# Side-chain changes at an antibody interface with an SCO5918 family protein

The site on this SCO5918 family protein from Streptomycetaceae posed a mixed chemical problem. Nonpolar side chains lay among exposed backbone groups and charges of both signs, so an antibody Fv had to cover greasy surface while finding partners for the polar groups it buried. All structures and outcomes here were model predictions, not experimental results.

Target sequence: MRCVIAGVAFDLTKDGVVAAMKGVKAEPATGVYVIVGRGHYPVKQVGEVVTGQDRRDFTATEVARAMTRLGFTVRDAAAEAAARELTPLEAASAMLGTPMSA

Starting Fv: VH: QVQLVQSGAEVKKPGASVKVSCKASGYTFTGGPMHWVRQAPGQGLEWMGYIILEHYATSYHQNFKDRVTMTRDTSISTAYMELSRLRSDDTAVYYCARTPRRRGGGNGLDIWGQGTTVTVSS VL: DIVMSQSPSSLSASVGDRVTITCKSSQSLYYEYRDKNLLAWYQQKPGKSPKLLIYWADSRASGVPDRFSGSGSGTDFTLTISSLQPEDFATYYCQQWSDSPTFGQGTKLEIK

The predicted pose of the binder on its target:
Amino acid sequence: MRCVIAGVAFDLTKDGVVAAMKGVKAEPATGVYVIVGRGHYPVKQVGEVVTGQDRRDFTATEVARAMTRLGFTVRDAAAEAAARELTPLEAASAMLGTPMSA
Amino acid sequence: QVQLVQSGAEVKKPGASVKVSCKASGYTFTGGPMHWVRQAPGQGLEWMGYIILEHYATSYHQNFKDRVTMTRDTSISTAYMELSRLRSDDTAVYYCARTPRRRGGGNGLDIWGQGTTVTVSS
Amino acid sequence: DIVMSQSPSSLSASVGDRVTITCKSSQSLYYEYRDKNLLAWYQQKPGKSPKLLIYWADSRASGVPDRFSGSGSGTDFTLTISSLQPEDFATYYCQQWSDSPTFGQGTKLEIK
Repeated sequence: MRCVIAGVAFDLTKDGVVAAMKGVKAEPATGVYVIVGRGHYPVKQVGEVVTGQDRRDFTATEVARAMTRLGFTVRDAAAEAAARELTPLEAASAMLGTPMSA
Repeated sequence: QVQLVQSGAEVKKPGASVKVSCKASGYTFTGGPMHWVRQAPGQGLEWMGYIILEHYATSYHQNFKDRVTMTRDTSISTAYMELSRLRSDDTAVYYCARTPRRRGGGNGLDIWGQGTTVTVSS
Repeated sequence: DIVMSQSPSSLSASVGDRVTITCKSSQSLYYEYRDKNLLAWYQQKPGKSPKLLIYWADSRASGVPDRFSGSGSGTDFTLTISSLQPEDFATYYCQQWSDSPTFGQGTKLEIK
């Protein structure tokens, strides 16, 4: 898959990203992260490792879009933390308006 | 001082292979892509491909993908480009070039090697 | 591949002249995430490696004199030298980064 990150064209593949992240220790995921194998990596870390570009030269959105197009799961740790502060009933209601989950 | 120093000129016969080296100094070698660009005598610039120096991932232009191999040895900060099944129209100057790694570098090949002349003749 | 067409192929000009070189791409080079265009300009003197002049279509690379400027968007781009100097004798190339990189055919600038 062809994409542009930090103003540079790359040819990325899902297998290539998995290989690039092998043995990489995940930084703390406090924002948007991508699941690669068993690791939860901040998207900026993945972008830097995979492309070799300085993370200040690209956006989280650039990387998140590319990872989603490759078929990776992208999540938001901040949104997940906010959802945890809800009671189970409040969380169910926020999803679909359902008053109670079994 | 940031620089890329390439191996010396080569003279080859048709059908042979050539391997050009590109040694980096004055910056962190790994992380960014290394590009290879060639220029035939009196002609313009032709992009051949890149290698991501940290992860061995490559991308080759269609015109070269079945004849080119790009590799690296991070222990000596050196990238390599090997072109096989040479023919006379592969006669060119071959350059390695990098994209910037530091903040504000943007898009562009900001550091180029001095070039390696490869002559293919019978 | 994205085709890059430069105009003119060559020109002669005098020291002090304002020179423009144009570059047209077969596809838009606009990059929405930065609101910029994925185009670079290079200068190459005989026997030397190319030197980056302009990136993002309009940003000067480090150490490039301010007489060099880039402009344009989408498919149409211009490199301008506001007051030509003797050391500006060279061939100039545009290059796109929107897909597999491709270069224009070059514009040879000769100084009268």

Binder residues carry the prefix H: (heavy chain) or L: (light chain), target residues have none, and numbering is sequential along each chain. Each mutant was made from the template, the best design so far, and its changes were carried forward only where stated.

## The rim near G52, R65 and D11

H:G32->V added a branched side chain to CDR-H1, where glycine had grazed T51, G52 and Q53. Applied to the template, it was predicted to disfavor binding. No reliable pose emerged, so crowding or strain at a position suited to glycine remained a conjecture.

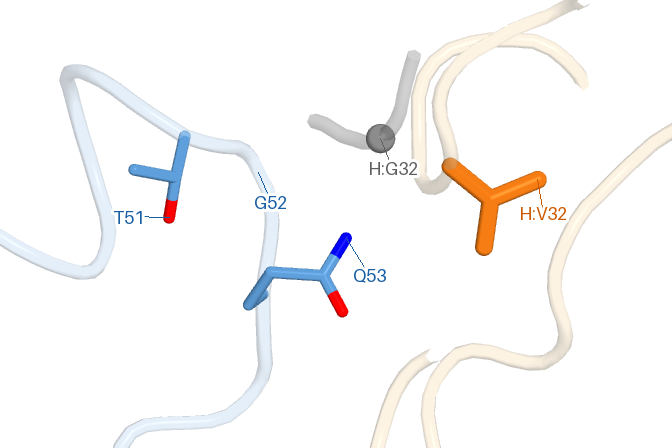
H:G32->V beside T51, G52 and Q53, with the old side chain in gray, the new one in orange and target residues in blue. In every panel, a dashed line is a polar contact in that particular model; the text goes by what most predictions agree on, which may be fewer bonds.

L:Y33->R replaced a CDR-L1 tyrosine that lay against T61, E62 and R65 and hydrogen-bonded to R65. On this prediction, the change would make binding much weaker. The complex could not be placed with confidence, but losing the ring and bringing a positive charge toward R65 were plausible causes.

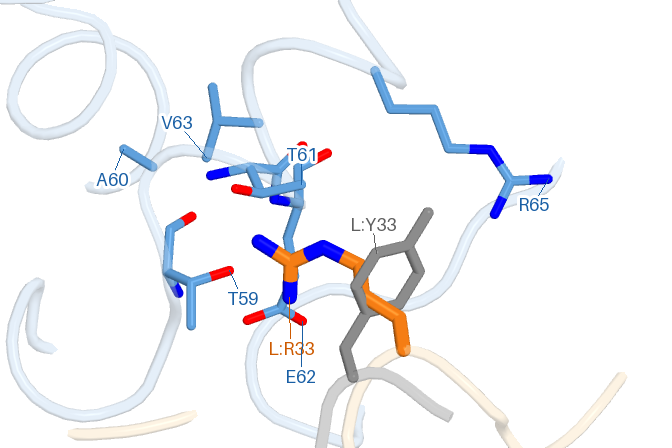
L:Y33->R laid onto the earlier design's pose, near T61, E62 and R65.

H:S59->A removed the hydroxyl from a CDR-H2 serine in marginal contact with D11. Predicted binding was severely impaired. The mutant had no dependable pose. The hydroxyl may have served the D11 carboxylate, although so slight a contact did not explain so large a loss.

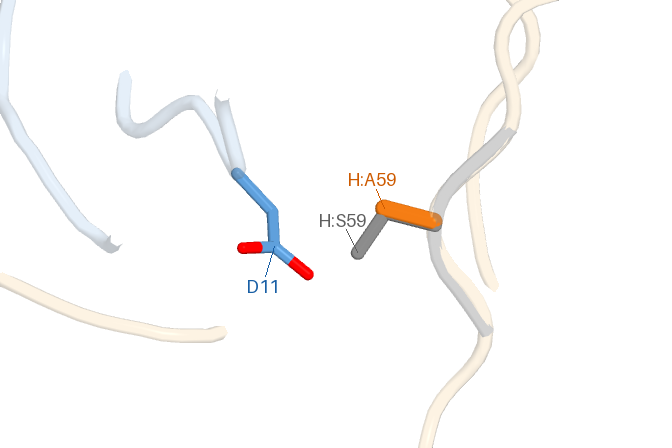
H:S59->A laid onto the earlier design's pose, beside D11.

## The strand residues and the V49 backbone

H:P33->M exchanged a CDR-H1 proline resting on F10 for a longer, flexible residue. The change was computed to be roughly binding-neutral. Methionine reached V8 as well as F10, while H:R103 lost its hydrogen bond to the R56 backbone. Nonpolar cover for F10 seemed sufficient, with little reward for extra reach.

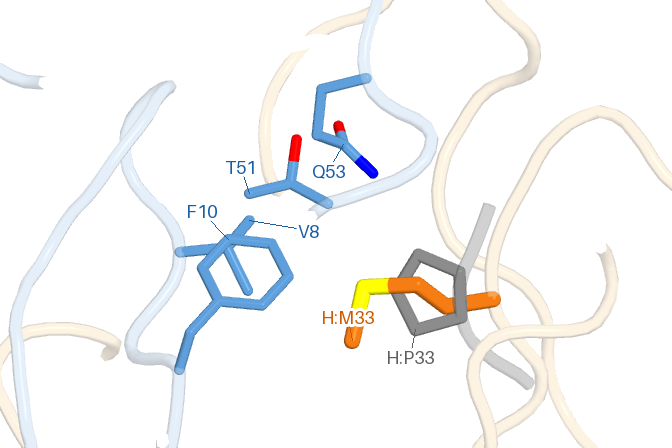
H:P33->M with V8, F10, T51 and Q53.

L:S100->D introduced an acid into CDR-L3, where serine had brushed R2. In the model, binding would be about the same. Aspartate formed a salt bridge with R2, but contacts from H:R103 to R56 and from L:Y33 to E62 lapsed. Because L:D99 already paired with R2, a second acid may have added little.

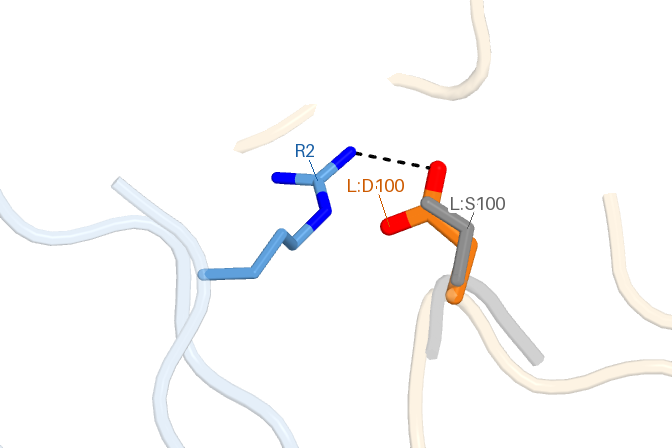
L:S100->D beside R2.

H:E54->N put a shorter, neutral amide in place of a CDR-H2 glutamate that scarcely reached V49. Predicted binding was improved, and this mutant became the template. Asparagine hydrogen-bonded to the V49 backbone, H:G32 and G52 formed a main-chain hydrogen bond, and H:I52 settled against T51. Removing a negative charge near E48 and the backbone carbonyls may have mattered as much as the new bond.

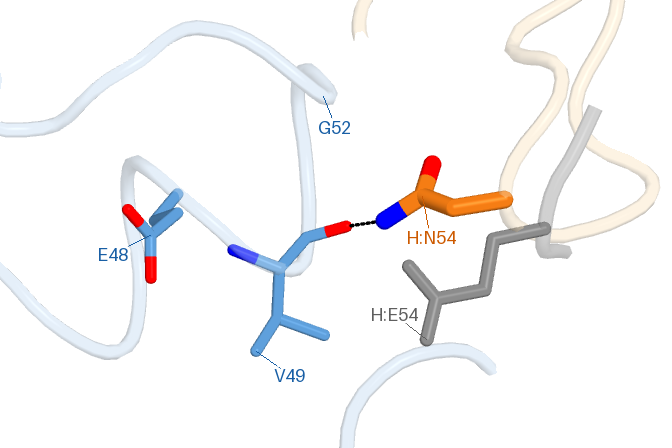
H:E54->N with E48, V49 and G52.

## The surface around F10 and the G52 loop

H:Y50->W and L:L38->K were made together. The tyrosine had covered F10 and hydrogen-bonded to the D11 backbone, and the leucine had rested on V4 and G7. Applied to the template, the pair was predicted to disfavor binding strongly. No trustworthy pose resulted. Either a bulkier ring lacking the hydroxyl or a charge on nonpolar surface could have been responsible.

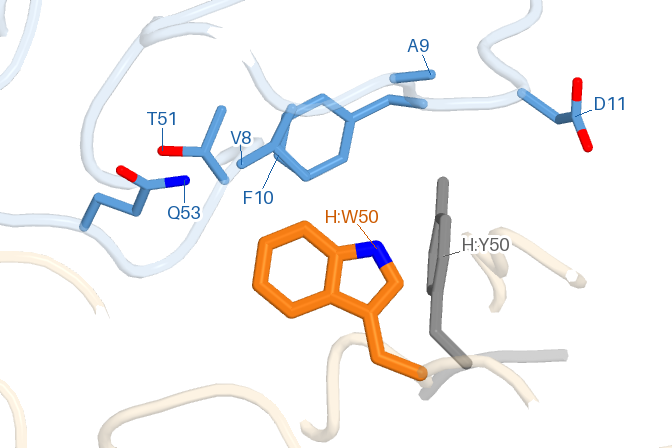
H:Y50->W with V8, A9, F10 and D11.

H:S59->G was combined with H:G106->S. In this template H:S59 lay against D11 and hydrogen-bonded to it, whereas H:G106 had no persistent target contact. On this prediction, the pair would make binding weaker. H:G59 only grazed D11, H:S106 found no partner, and hydrogen bonds to the backbone of V49, V50 and G52 disappeared, although H:R101 gained a salt bridge with E48. Loss of the H:S59 hydroxyl would fit the alanine mutant too, but the second change prevented a firm assignment.

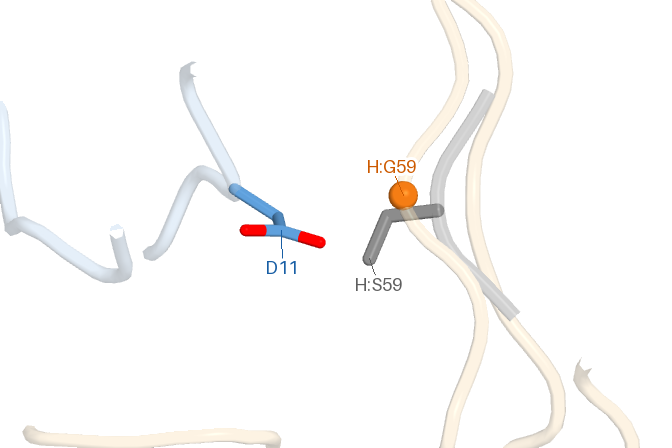
H:S59->G beside D11.

H:R101->N and L:S98->V altered two residues in light contact with the target, the arginine with G52, Q53, D54 and D57, and the serine with V4. Modelled binding was essentially preserved. Asparagine made no lasting contact, valine skimmed V4 and A9, and H:S59 lost its hydrogen bond to D11. Neither original side chain appeared essential in this template, and nor did that bond by itself.

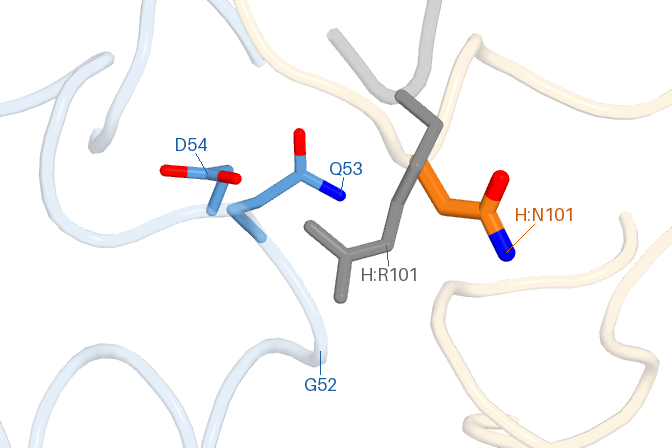
H:R101->N with G52, Q53 and D54.

## The R2 edge and the CDR-H2 turn

L:S100->H replaced a serine that now hydrogen-bonded to R2. The change was predicted to favor binding and was carried forward. Histidine kept a hydrogen bond and also lay against R2. L:Y31 traded its bond to the V4 backbone for bonds to the A6 and G7 backbone, while the bond between H:G32 and G52 was lost. A polar ring may have offered the arginine a packing surface that neither serine nor aspartate could.

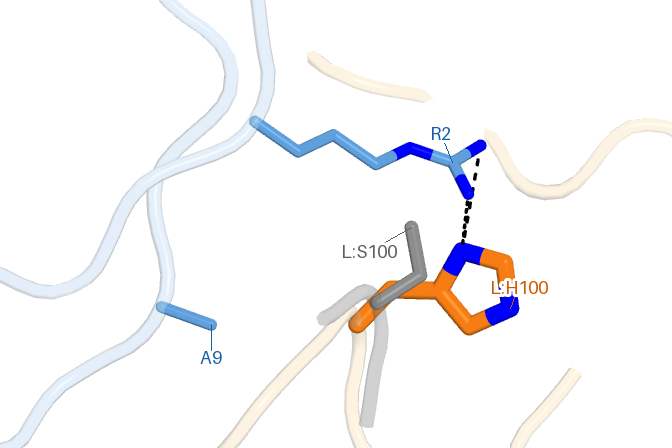
L:S100->H with R2 and A9.

H:N54->S and H:Y56->G shortened the residue bonded to the V49 backbone and removed a ring with no stable target contact. On this prediction, the pair would make binding stronger, and both changes entered the template. H:S54 merely brushed V49 and H:G56 had no steady partner, so the contacts did not explain the gain. Smaller residues may have eased the turn, but neither change was tested alone.

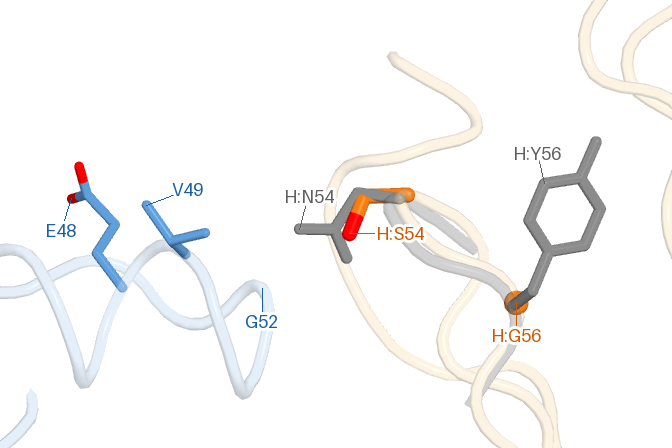
H:N54->S and H:Y56->G with E48, V49 and G52.

## The helix bearing R65

L:E32->M removed a CDR-L1 acid that had formed a salt bridge with R65 at the start but only grazed it in this template. Computed binding was impaired. Methionine made no sustained contact, and the neighboring L:Y31 and L:Y33 rearranged theirs. Even a loosely held carboxylate probably helped to offset the charge of R65.

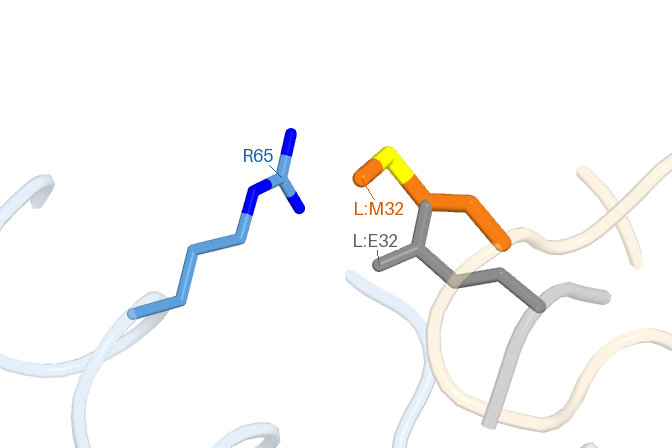
L:E32->M beside R65.

L:Y33->R was tried again on the current template, where tyrosine lay on T61 and E62 and hydrogen-bonded to R65. The change was predicted to disfavor binding. This time a pose was available, and it set the new arginine against R65. Repulsion between like charges, together with lost aromatic packing, would account for both results at this position.

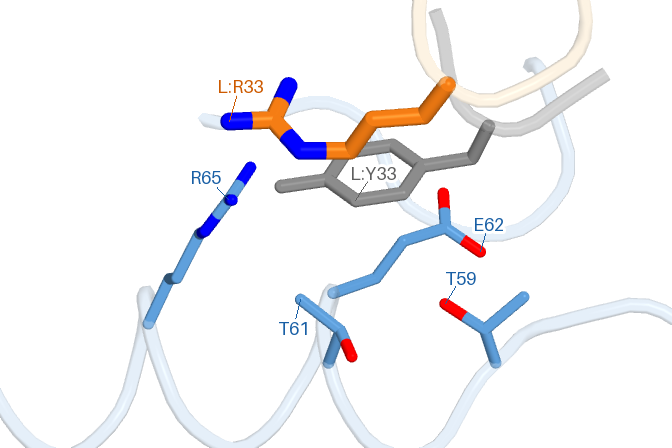
L:Y33->R with T59, T61, E62 and R65.

## Contacts near D57, V49 and V8

H:G105->R added a long cationic side chain to CDR-H3, where glycine had faintly touched D57. In the model, binding would be little different. The arginine did not engage the target consistently, and H:R102 lost its packing against D54 and R56. A nearby acid was apparently not enough to secure a salt bridge.

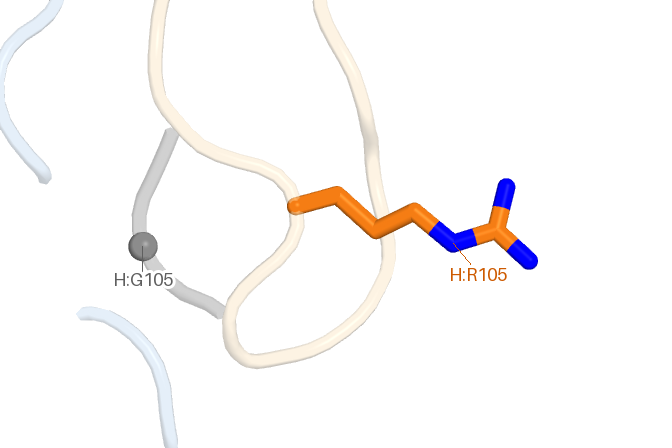
H:G105->R with the old binder laid onto the new pose and no target residue close enough to be drawn.

H:S54->T added a methyl group to the serine at the edge of V49. Predicted binding was largely preserved. Threonine touched V49 just as lightly, and L:R34 lost its hydrogen bond to the D57 backbone. The position seemed to accept several small, neutral polar residues.

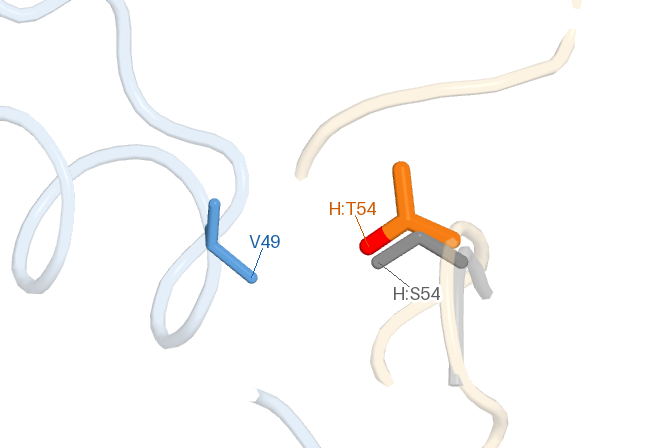
H:S54->T beside V49.

H:P33->L and L:W97->S replaced the proline on F10 and a CDR-L3 tryptophan covering V8 and A9. Together they were computed to be roughly binding-neutral. Leucine still covered F10, serine made only glancing contacts, and H:R101 and H:N107 lost hydrogen bonds to the target backbone. The contacts did not explain this tolerance: the tryptophan may have been dispensable, or leucine may have compensated for it.

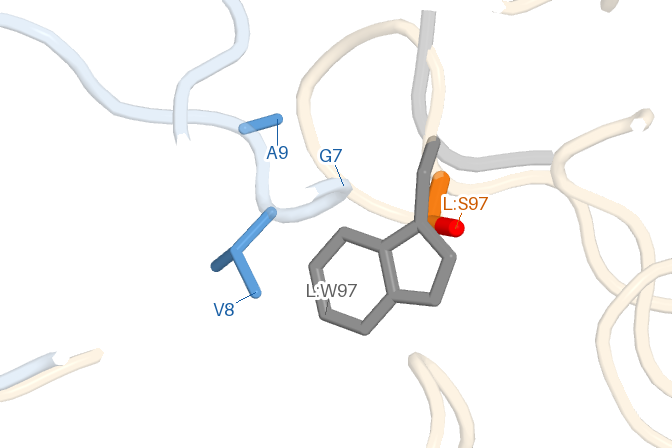
L:W97->S with G7, V8 and A9.

## The interface as a whole

The best design overall carried H:E54->S, H:Y56->G and L:S100->H. It was predicted to bind far better than the starting Fv, and its interface was modelled with confidence.

Final Fv: VH: QVQLVQSGAEVKKPGASVKVSCKASGYTFTGGPMHWVRQAPGQGLEWMGYIILSHGATSYHQNFKDRVTMTRDTSISTAYMELSRLRSDDTAVYYCARTPRRRGGGNGLDIWGQGTTVTVSS VL: DIVMSQSPSSLSASVGDRVTITCKSSQSLYYEYRDKNLLAWYQQKPGKSPKLLIYWADSRASGVPDRFSGSGSGTDFTLTISSLQPEDFATYYCQQWSDHPTFGQGTKLEIK

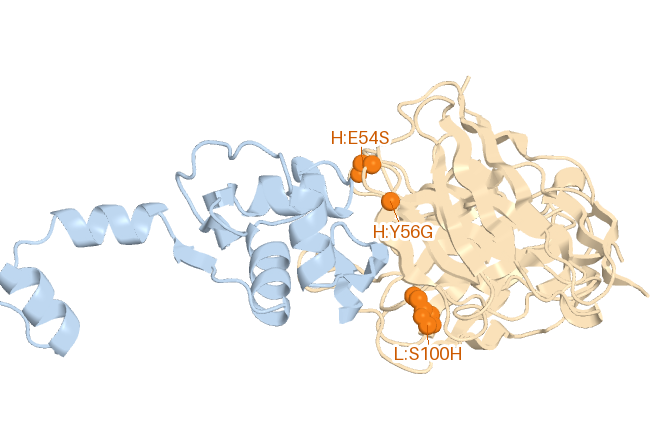
The whole final complex, with the target in pale blue, the binder in pale orange and side chains that differ from the start as orange spheres.

The predictions favored nonpolar and aromatic cover for the target's strands, supplied by H:P33, H:Y50 and H:I52 on F10 and by L:Y31 and L:L38 on V4 and the adjoining G7. Around this core they favored serine at H:59 facing D11, histidine at L:100 beside the salt bridge from L:D99 to R2, and tyrosine at L:33 with an acid at L:32 facing R65. In CDR-H2, they preferred a small neutral residue at H:54 together with glycine at H:56, flanking the contact of H:H55 with A20 and V50. H:R101 paired with E48, and H:R102 and L:R34 with D57, although a mutant lacking H:R101 had been tolerated.

Larger nonpolar residues at H:33 and added charges at L:100 or H:105 brought no clear predicted gain. The changes to avoid, on these predictions, were a positive charge facing R65, loss of the acid at L:32, valine in place of H:G32, removal of the H:S59 hydroxyl, and the combination of tryptophan at H:50 with lysine at L:38.